Fitting a nanobody to a helical face of a DUF664 protein

How does a binder cover oily side chains without stranding the charges beside them? That is the problem posed by this site on a DUF664 domain-containing protein from Amycolatopsis, where helices present leucines, valines and isoleucines among glutamates and aspartates. Burying the first group is favorable, while burying the second is costly unless polar partners replace the displaced water.

The target sequence, which may be one domain of the protein: MPDRWSEDLFDSPFAGGTTWDVAGHTVIGAIEPAMIPVLRQGSEAVVHSAEGRIAEHRSGGPAPWDGSTLRTPMIWRAIHRSVMDELRDPRVDAELTWSIRATHAEFLGQLPASGGVVRLDTAEQVEIWLHALYDHHLLAHEIVGKPLDELPEEPDGDCAMSMWCQHTMSKIGAAADRAKPPRG

The starting nanobody: QVQLQESGGGLEQPGGSLRLSCATSGVSFIKFFMGWYRQAPGKQRELVATFFRGRGTAYADFVEGRFTISRDNAKNTVYLQMNGLRPEDTAVYYCHALIWHLDQPGAERYWGQGTQVTVSS

Backbone model:
């Protein structure tokens, strides 16, 4: 399990793994207790940032996205570097911002209080988790300062979060591919 | 390996309707954007409509409420219902997806083969 996770990763809060499997149509997982506050704090920050940007749209629009890493909030810098020019359209930006806020709000509602079992009964819940974890992955890469298409060469605390997110998303995705469709 | 399979193009008269379909096949991926672009002869490819990040949608200004994007998650299919067709809607319509494969660090763009929509004058 930790073969890709060097011994240096065992000293980080992200060294714990996750277990994901399927029961019929349900994707079921277990999350290390130490990861819950990290995921919660990160998603709360995303919701707060998105709410601020939504308020800017209602007040006459946000400042234009210019690709600068110095003037753009961290999550938006990562998204801007990895997605299409469509995000420079204020209307697409507004809809995306609303969608990101909704995703993380729903994700926060599905996190267990302190760790334990997570049940994802619908494809929609799986999508919420995959999108929220991808945003955590983007934020972790932004902190480390490495491109998304480059694997970390040397583990550290920031690299461990990115690797944990990627590993967890891969396991959730594989379980979801094996899950049977819900009845109806 | 992700494949996009388009259908539903054809010939129509002004004011007519068409429904385009795009089915996604493959394993273990997240769809950030999934929707439709079009390209008329001699013009650049332009966004028509897209889903992004679950349920967000965006439409180009020229759609003017005539087209509706929808999806069926059980079939991994996105639809474009095109009503009130005009001769200027004549173009090749491309299914487009920005997809993250769960075993890779970043997202990749995928395009369908294109389906011709022709609206006679």
């Amino acid at each position: 399990m930790p073969d890709r996770w060097s011994e240096d990763l065992f000293d980080s809060p992200f060294a714990g793994g996750t277990t994901w499997d399927v029961a019929g149509h349900t994707v079921i997982g277990a999350i290390e207790p130490a990861m819950i506050p990290v995921l919660r704090q990160g998603s709360e920050a995303v919701v707060h940032s998105a709410e601020g940007r939504i308020a800017e749209h209602r007040s006459g629009g946000p400042a234009p996205w210019d690709g600068s890493t110095l003037r753009t909030p961290m999550i938006w810098r990562a998204i801007h570097r990895s997605v299409m020019d469509e995000l420079r359209d204020p209307r697409v930006d507004a809809e995306l911002t609303w969608s990101i806020r909704a995703t993380h709000a729903e994700f926060l509602g599905q996190l267990p209080a302190s760790g334990g079992v997570v049940r994802l009964d619908t494809a929609e819940q799986v999508e919420i988790w995959l999108h929220a974890l991808y945003d955590h992955h983007l934020l972790a890469h932004e902190i480390v300062g490495k491109p998304l298409d480059e694997l970390p060469e040397e583990p550290d605390g920031d690299c461990a979060m990115s690797m944990w997110c990627q590993h967890t998303m891969s396991k959730i995705g594989a379980a979801a591919d094996r899950a049977k469709p819900p009845r109806g | 390996q992700v494949q996009l399979q388009e259908s539903g193009g054809g010939l129509e008269q002004p004011g007519g309707s068409l429904r385009l379909s795009c089915a996604t096949s493959g394993v273990s991926f997240i769809k950030f954007f999934m929707g439709w672009y079009r390209q008329a002869p001699g013009k650049q490819r332009e966004l028509v409509a897209t889903f992004f990040r679950g349920r967000g949608t965006a439409y180009a200004d020229f759609v003017e409420g005539r087209f509706t994007i929808s999806r069926d998650n059980a079939k991994n299919t996105v639809y474009l219902q095109m009503n009130g067709l005009r001769p200027e809607d004549t173009a090749v319509y491309y299914c487009h997806a920005l997809i993250w494969h769960l075993d890779q660090p970043g997202a990749e763009r995928y395009w369908g083969q294109g389906t011709q929509v022709t609206v006679s004058s």

Residues are numbered sequentially along each chain, not by an antibody scheme. Each mutant is compared with the template, the best design so far. All structures and effects come from comparing computer predictions, and none is measured.

T57N, in the nanobody's CDR2 loop, is expected to make little difference. Threonine only grazes the target's Glu95, and asparagine, another small polar residue, does the same. Elsewhere, the binder's Phe33 reaches target Leu96, while its Arg71 loses a salt bridge to target Glu127. The template stays.

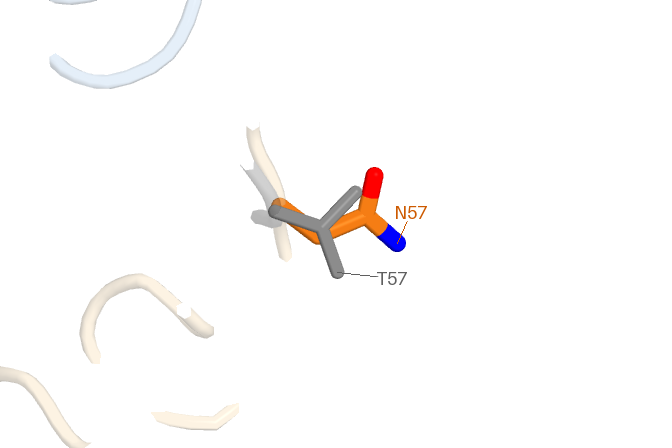
T57N, with no target residue near enough to draw; close-ups show the old side chain in gray, the new in orange and any target residues in blue. Each close-up shows one of several predicted models, with close polar atoms joined by dashes; a bond that most other predictions lack is treated as absent in the text.

I30H, in CDR1, is expected to hurt and is dropped. Isoleucine rests against the target's Leu130 and His131, but with histidine the model cannot settle on a reliable pose. A polar ring is probably a poor substitute for an aliphatic chain beside that leucine.

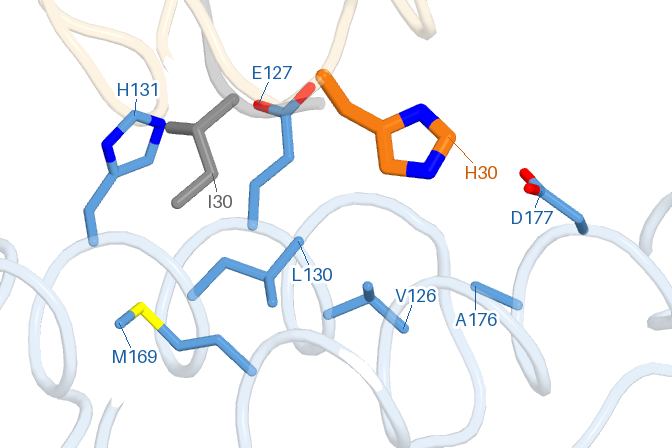
I30H with target residues including Glu127, Leu130 and His131.

G54L, in CDR2, makes binding more likely, by the model. Glycine hardly reaches the target's Glu127, whereas leucine lies against Glu124, Glu127 and Ile128. It seems to fill vacant space, meeting the isoleucine and perhaps the carbon stems of the glutamates. The binder's Arg71 loses its salt bridge here too, yet this mutant becomes the template.

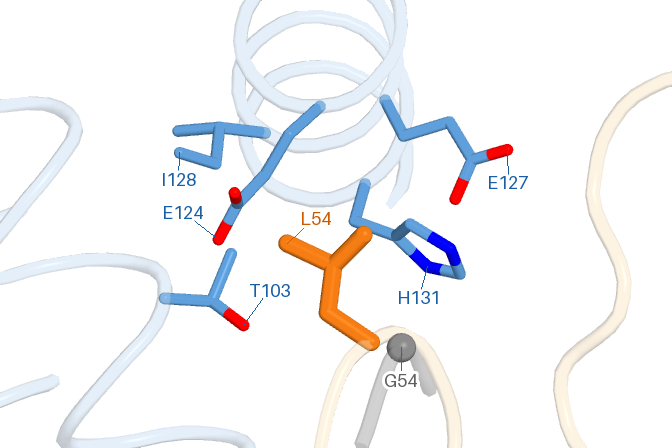
G54L with target Thr103, Glu124, Glu127, Ile128 and His131.

With F33L, in CDR1, the prediction hardly moves. Phenylalanine touches the target's Val83, Glu86 and Val92, and the smaller leucine keeps the first two. A hydrophobic side chain seems adequate here without a ring, but Phe33 stays.

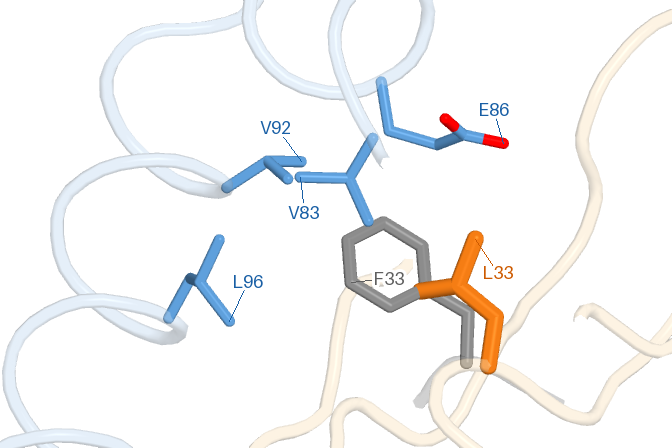
F33L with target Val83, Glu86, Val92 and Leu96.

P105R, in CDR3, comes out about even in the model and is set aside. Proline has no consistent partner in this template. Arginine reaches the target's Asp149, but despite the opposite charges no salt bridge appears, which may be why the contact earns nothing.

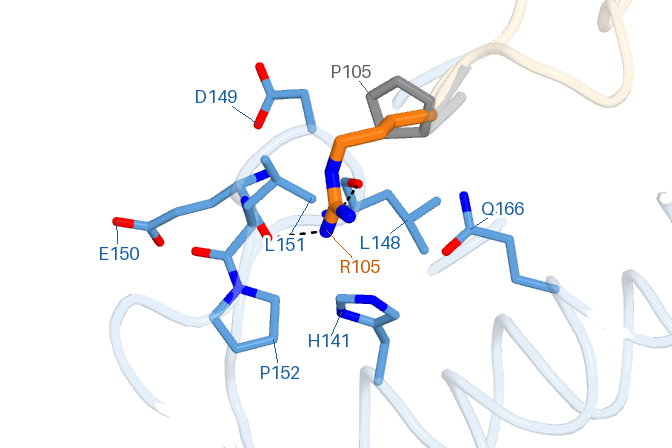
P105R with target residues including Leu148, Asp149 and Glu150.

The CDR1 mutant F32D is less likely to bind, by the model. Phenylalanine sits against the target's His131 and Tyr134, and with aspartate there is no dependable pose to inspect. A short, charged side chain presumably cannot replace a broad ring among these aromatic neighbors. Phe32 remains.

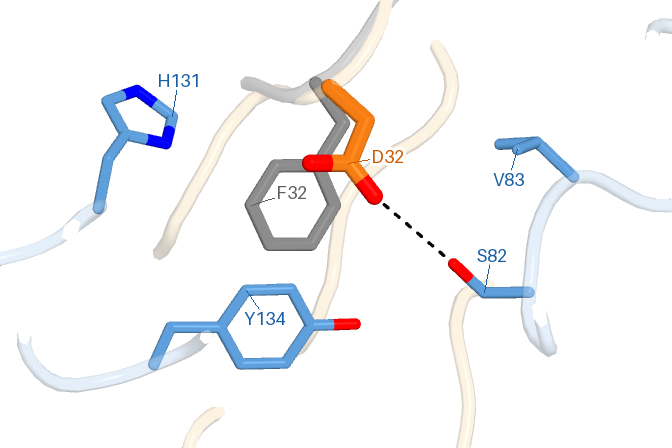
F32D with target Ser82, Val83, His131 and Tyr134.

A107E, in CDR3, is expected to help. Alanine makes no lasting contact, while glutamate is long enough to hydrogen-bond to the target's Tyr134, whose hydroxyl is a natural donor for a carboxylate. The binder's Arg53 also trades target His131 for Tyr134, and its Trp100 gains target His137, so the benefit may extend beyond one bond. Glu107 joins Leu54 in the template.

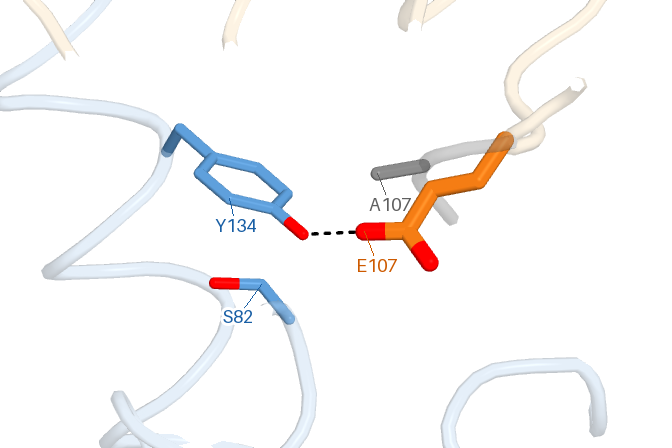
A107E with target Ser82 and Tyr134.

Back in CDR1, I30L is predicted to be neutral. Leucine meets the target's Leu130 and His131 just as isoleucine does. Set beside the histidine result, this suggests that aliphatic character matters more here than the exact branching. The template keeps Ile30.

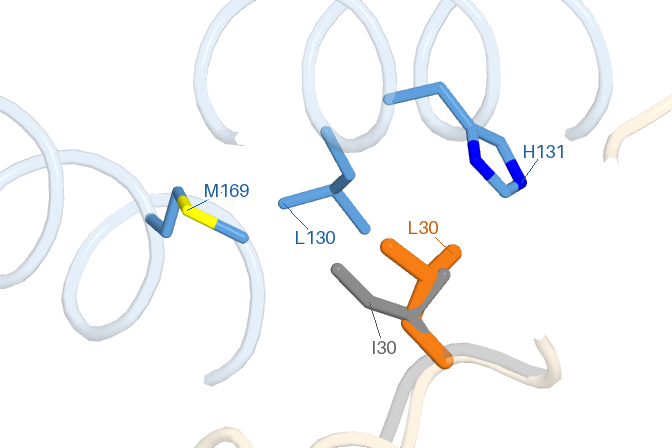
I30L with target Leu130, His131 and Met169.

L98N, in CDR3, lowers the modelled likelihood of binding and is discarded. Leucine only brushes the target's Ser82, and asparagine brushes Ser82 and Val83, so the direct contacts do not explain the loss. The binder's Arg53 slips from target Tyr134 back to His131, and leucine may be supporting the shape of the binding surface.

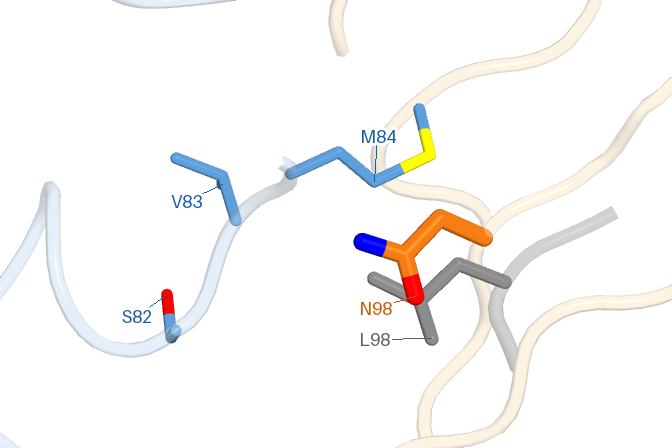
L98N with target Ser82, Val83 and Met84.

F52V, in CDR2, is expected to help a great deal. Phenylalanine spans the target's Val92, Glu95 and Leu96. Valine keeps the last two, and the binder's backbone now hydrogen-bonds to target Ser99 at both Val52 and Leu54. Meanwhile, the binder's Phe33 takes up target Val92.

The likely explanation is that removing a bulky ring lets the loop settle closer to the helix. A few contacts go, including a hydrogen bond from the backbone of binder Leu102 to target Ser170, but Val52 enters the template.

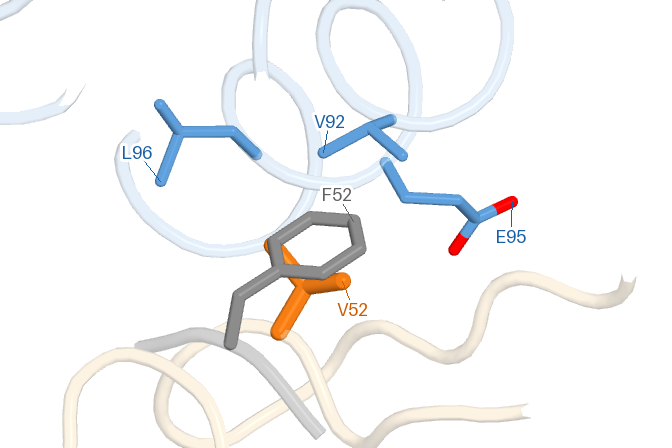
F52V with target Val92, Glu95 and Leu96.

For H101F, in CDR3, the model sees no real change. Neither ring engages the target consistently, so the added hydrophobic surface apparently has nothing to cover. His101 is retained.

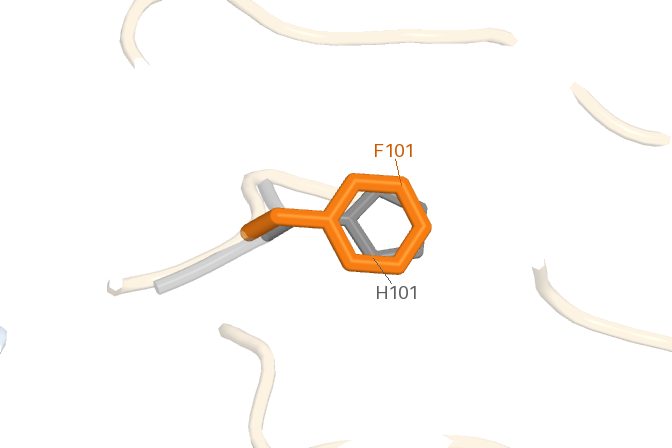
H101F, with no target residue near enough to draw.

G56I, in CDR2, makes the nanobody far less likely to bind, by the model, and is rejected. Glycine skims the target's Glu95 and Ser99, and isoleucine presses against both. The binder's Leu54 loses its backbone bond to target Ser99, and its Phe33 shifts from target Glu86 and Val92 to Leu87. A branched, oily side chain against two polar residues plausibly disturbs how the nanobody sits.

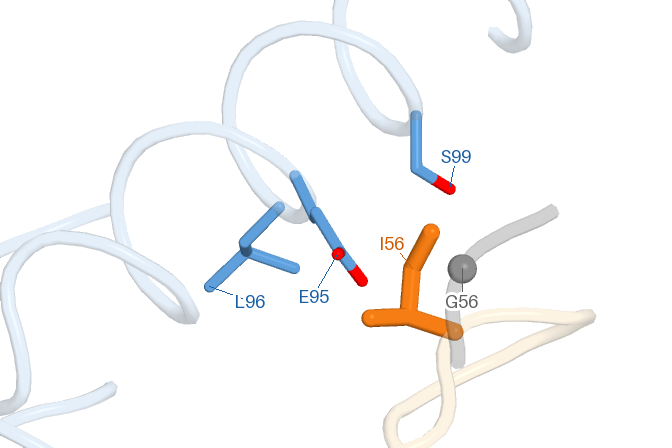
G56I with target Glu95, Leu96 and Ser99.

G56N, at the same position, is expected neither to help nor to hurt. Asparagine also meets the target's Glu95 and Ser99, but its amide hydrogen-bonds to the glutamate, and binder His96 gains a bond to target Glu86. These may offset the loss of the Ser99 bonds from binder Val52 and Leu54. Isoleucine's trouble therefore seems to involve polarity or branching as well as added size. Gly56 stays.

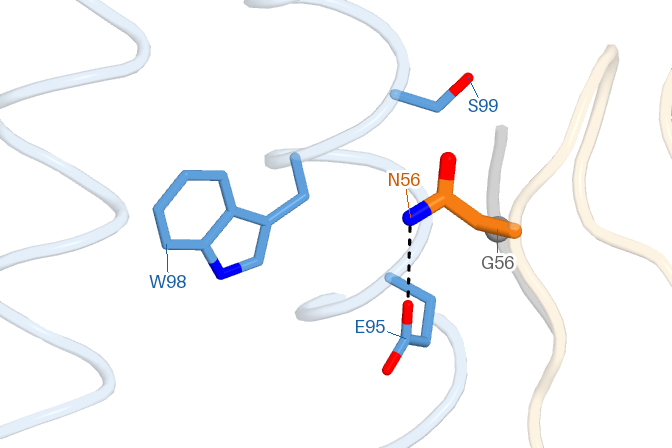
G56N with target Glu95, Trp98 and Ser99.

Y59F, at the end of CDR2, leaves the prediction about level and is not adopted. Tyrosine has only marginal contact with the target's Arg91, while the phenylalanine mutant hydrogen-bonds to it through the backbone. That bond brings no evident gain, and the tyrosine hydroxyl appears dispensable.

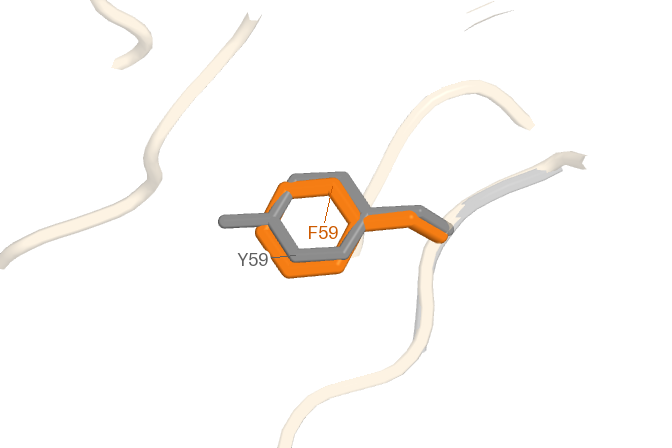
Y59F, with no target residue near enough to draw.

K31S, in CDR1, has little predicted effect. Lysine and serine both only graze the target's His131, so length and charge seem unimportant here. The binder's Glu107 loses its bond to target Tyr134 while its Leu102 regains the one to target Ser170, possibly an even exchange. The template is unchanged.

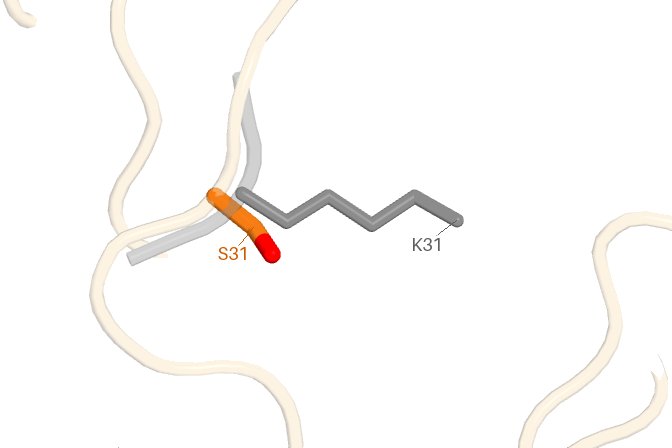
K31S, with no target residue near enough to draw.

R55H, in CDR2, is about as likely to bind as the template, by the model. Arginine lies along the target's Ser99 and Ala102, bonds to Ser99 through its backbone and forms salt bridges with Glu106 and Glu124. Histidine gives up both bridges but adds hydrogen bonds to Ser99 and contacts with target Trp98 and Thr103. Close fit seems to compensate for lost charge pairing, and Arg55 stays.

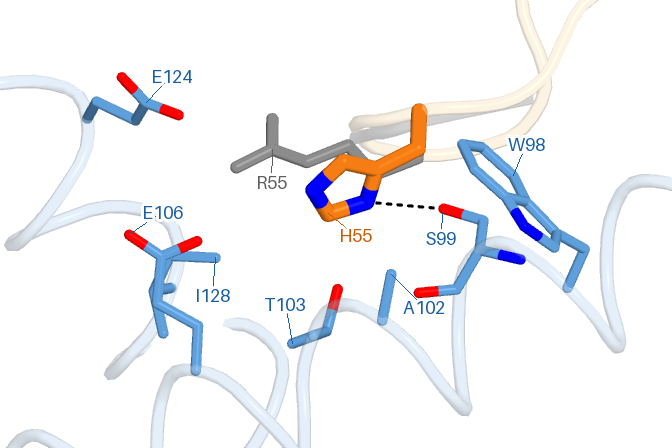
R55H with target residues including Trp98, Ser99, Ala102, Thr103, Glu106 and Glu124.

The best design carries G54L, A107E and F52V. It has a confidently modelled interface and is predicted to be far more likely to bind than the starting nanobody.

Its sequence: QVQLQESGGGLEQPGGSLRLSCATSGVSFIKFFMGWYRQAPGKQRELVATFVRLRGTAYADFVEGRFTISRDNAKNTVYLQMNGLRPEDTAVYYCHALIWHLDQPGEERYWGQGTQVTVSS

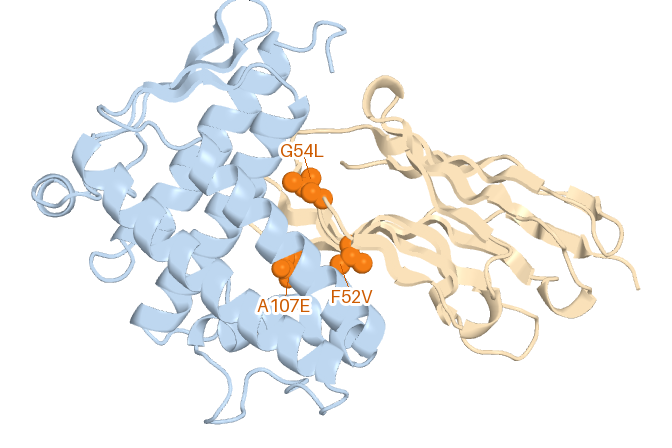
The final complex, with the target in pale blue, the binder in pale orange and the side chains that differ from the start as orange spheres.

What the predictions favor against this target is, above all, a close-fitting CDR2. That means a compact hydrophobic residue at binder position 52 beside target Leu96, a leucine at 54 reaching target Ile128, and a backbone near enough to bond with target Ser99. Binder position 56 suits glycine or asparagine, and 55 accepts arginine or histidine.

In the other loops, the model favors an aliphatic residue at binder position 30 against target Leu130, leucine at 98, and both a ring at 32 and a glutamate at 107 for target Tyr134. Position 33 takes either phenylalanine or leucine. The modelled interface also relies on contacts that no mutant tests directly: binder Trp100 against target Tyr134 and His137, and salt bridges from binder Arg53, Asp61 and Arg109 to target Asp135, Arg91 and Glu86, respectively.

The predictions argue against polar replacements like those tried at binder positions 30, 32 and 98, a bulky ring at 52 and, most strongly, a branched hydrophobic side chain at 56, where the target presents Glu95 and Ser99.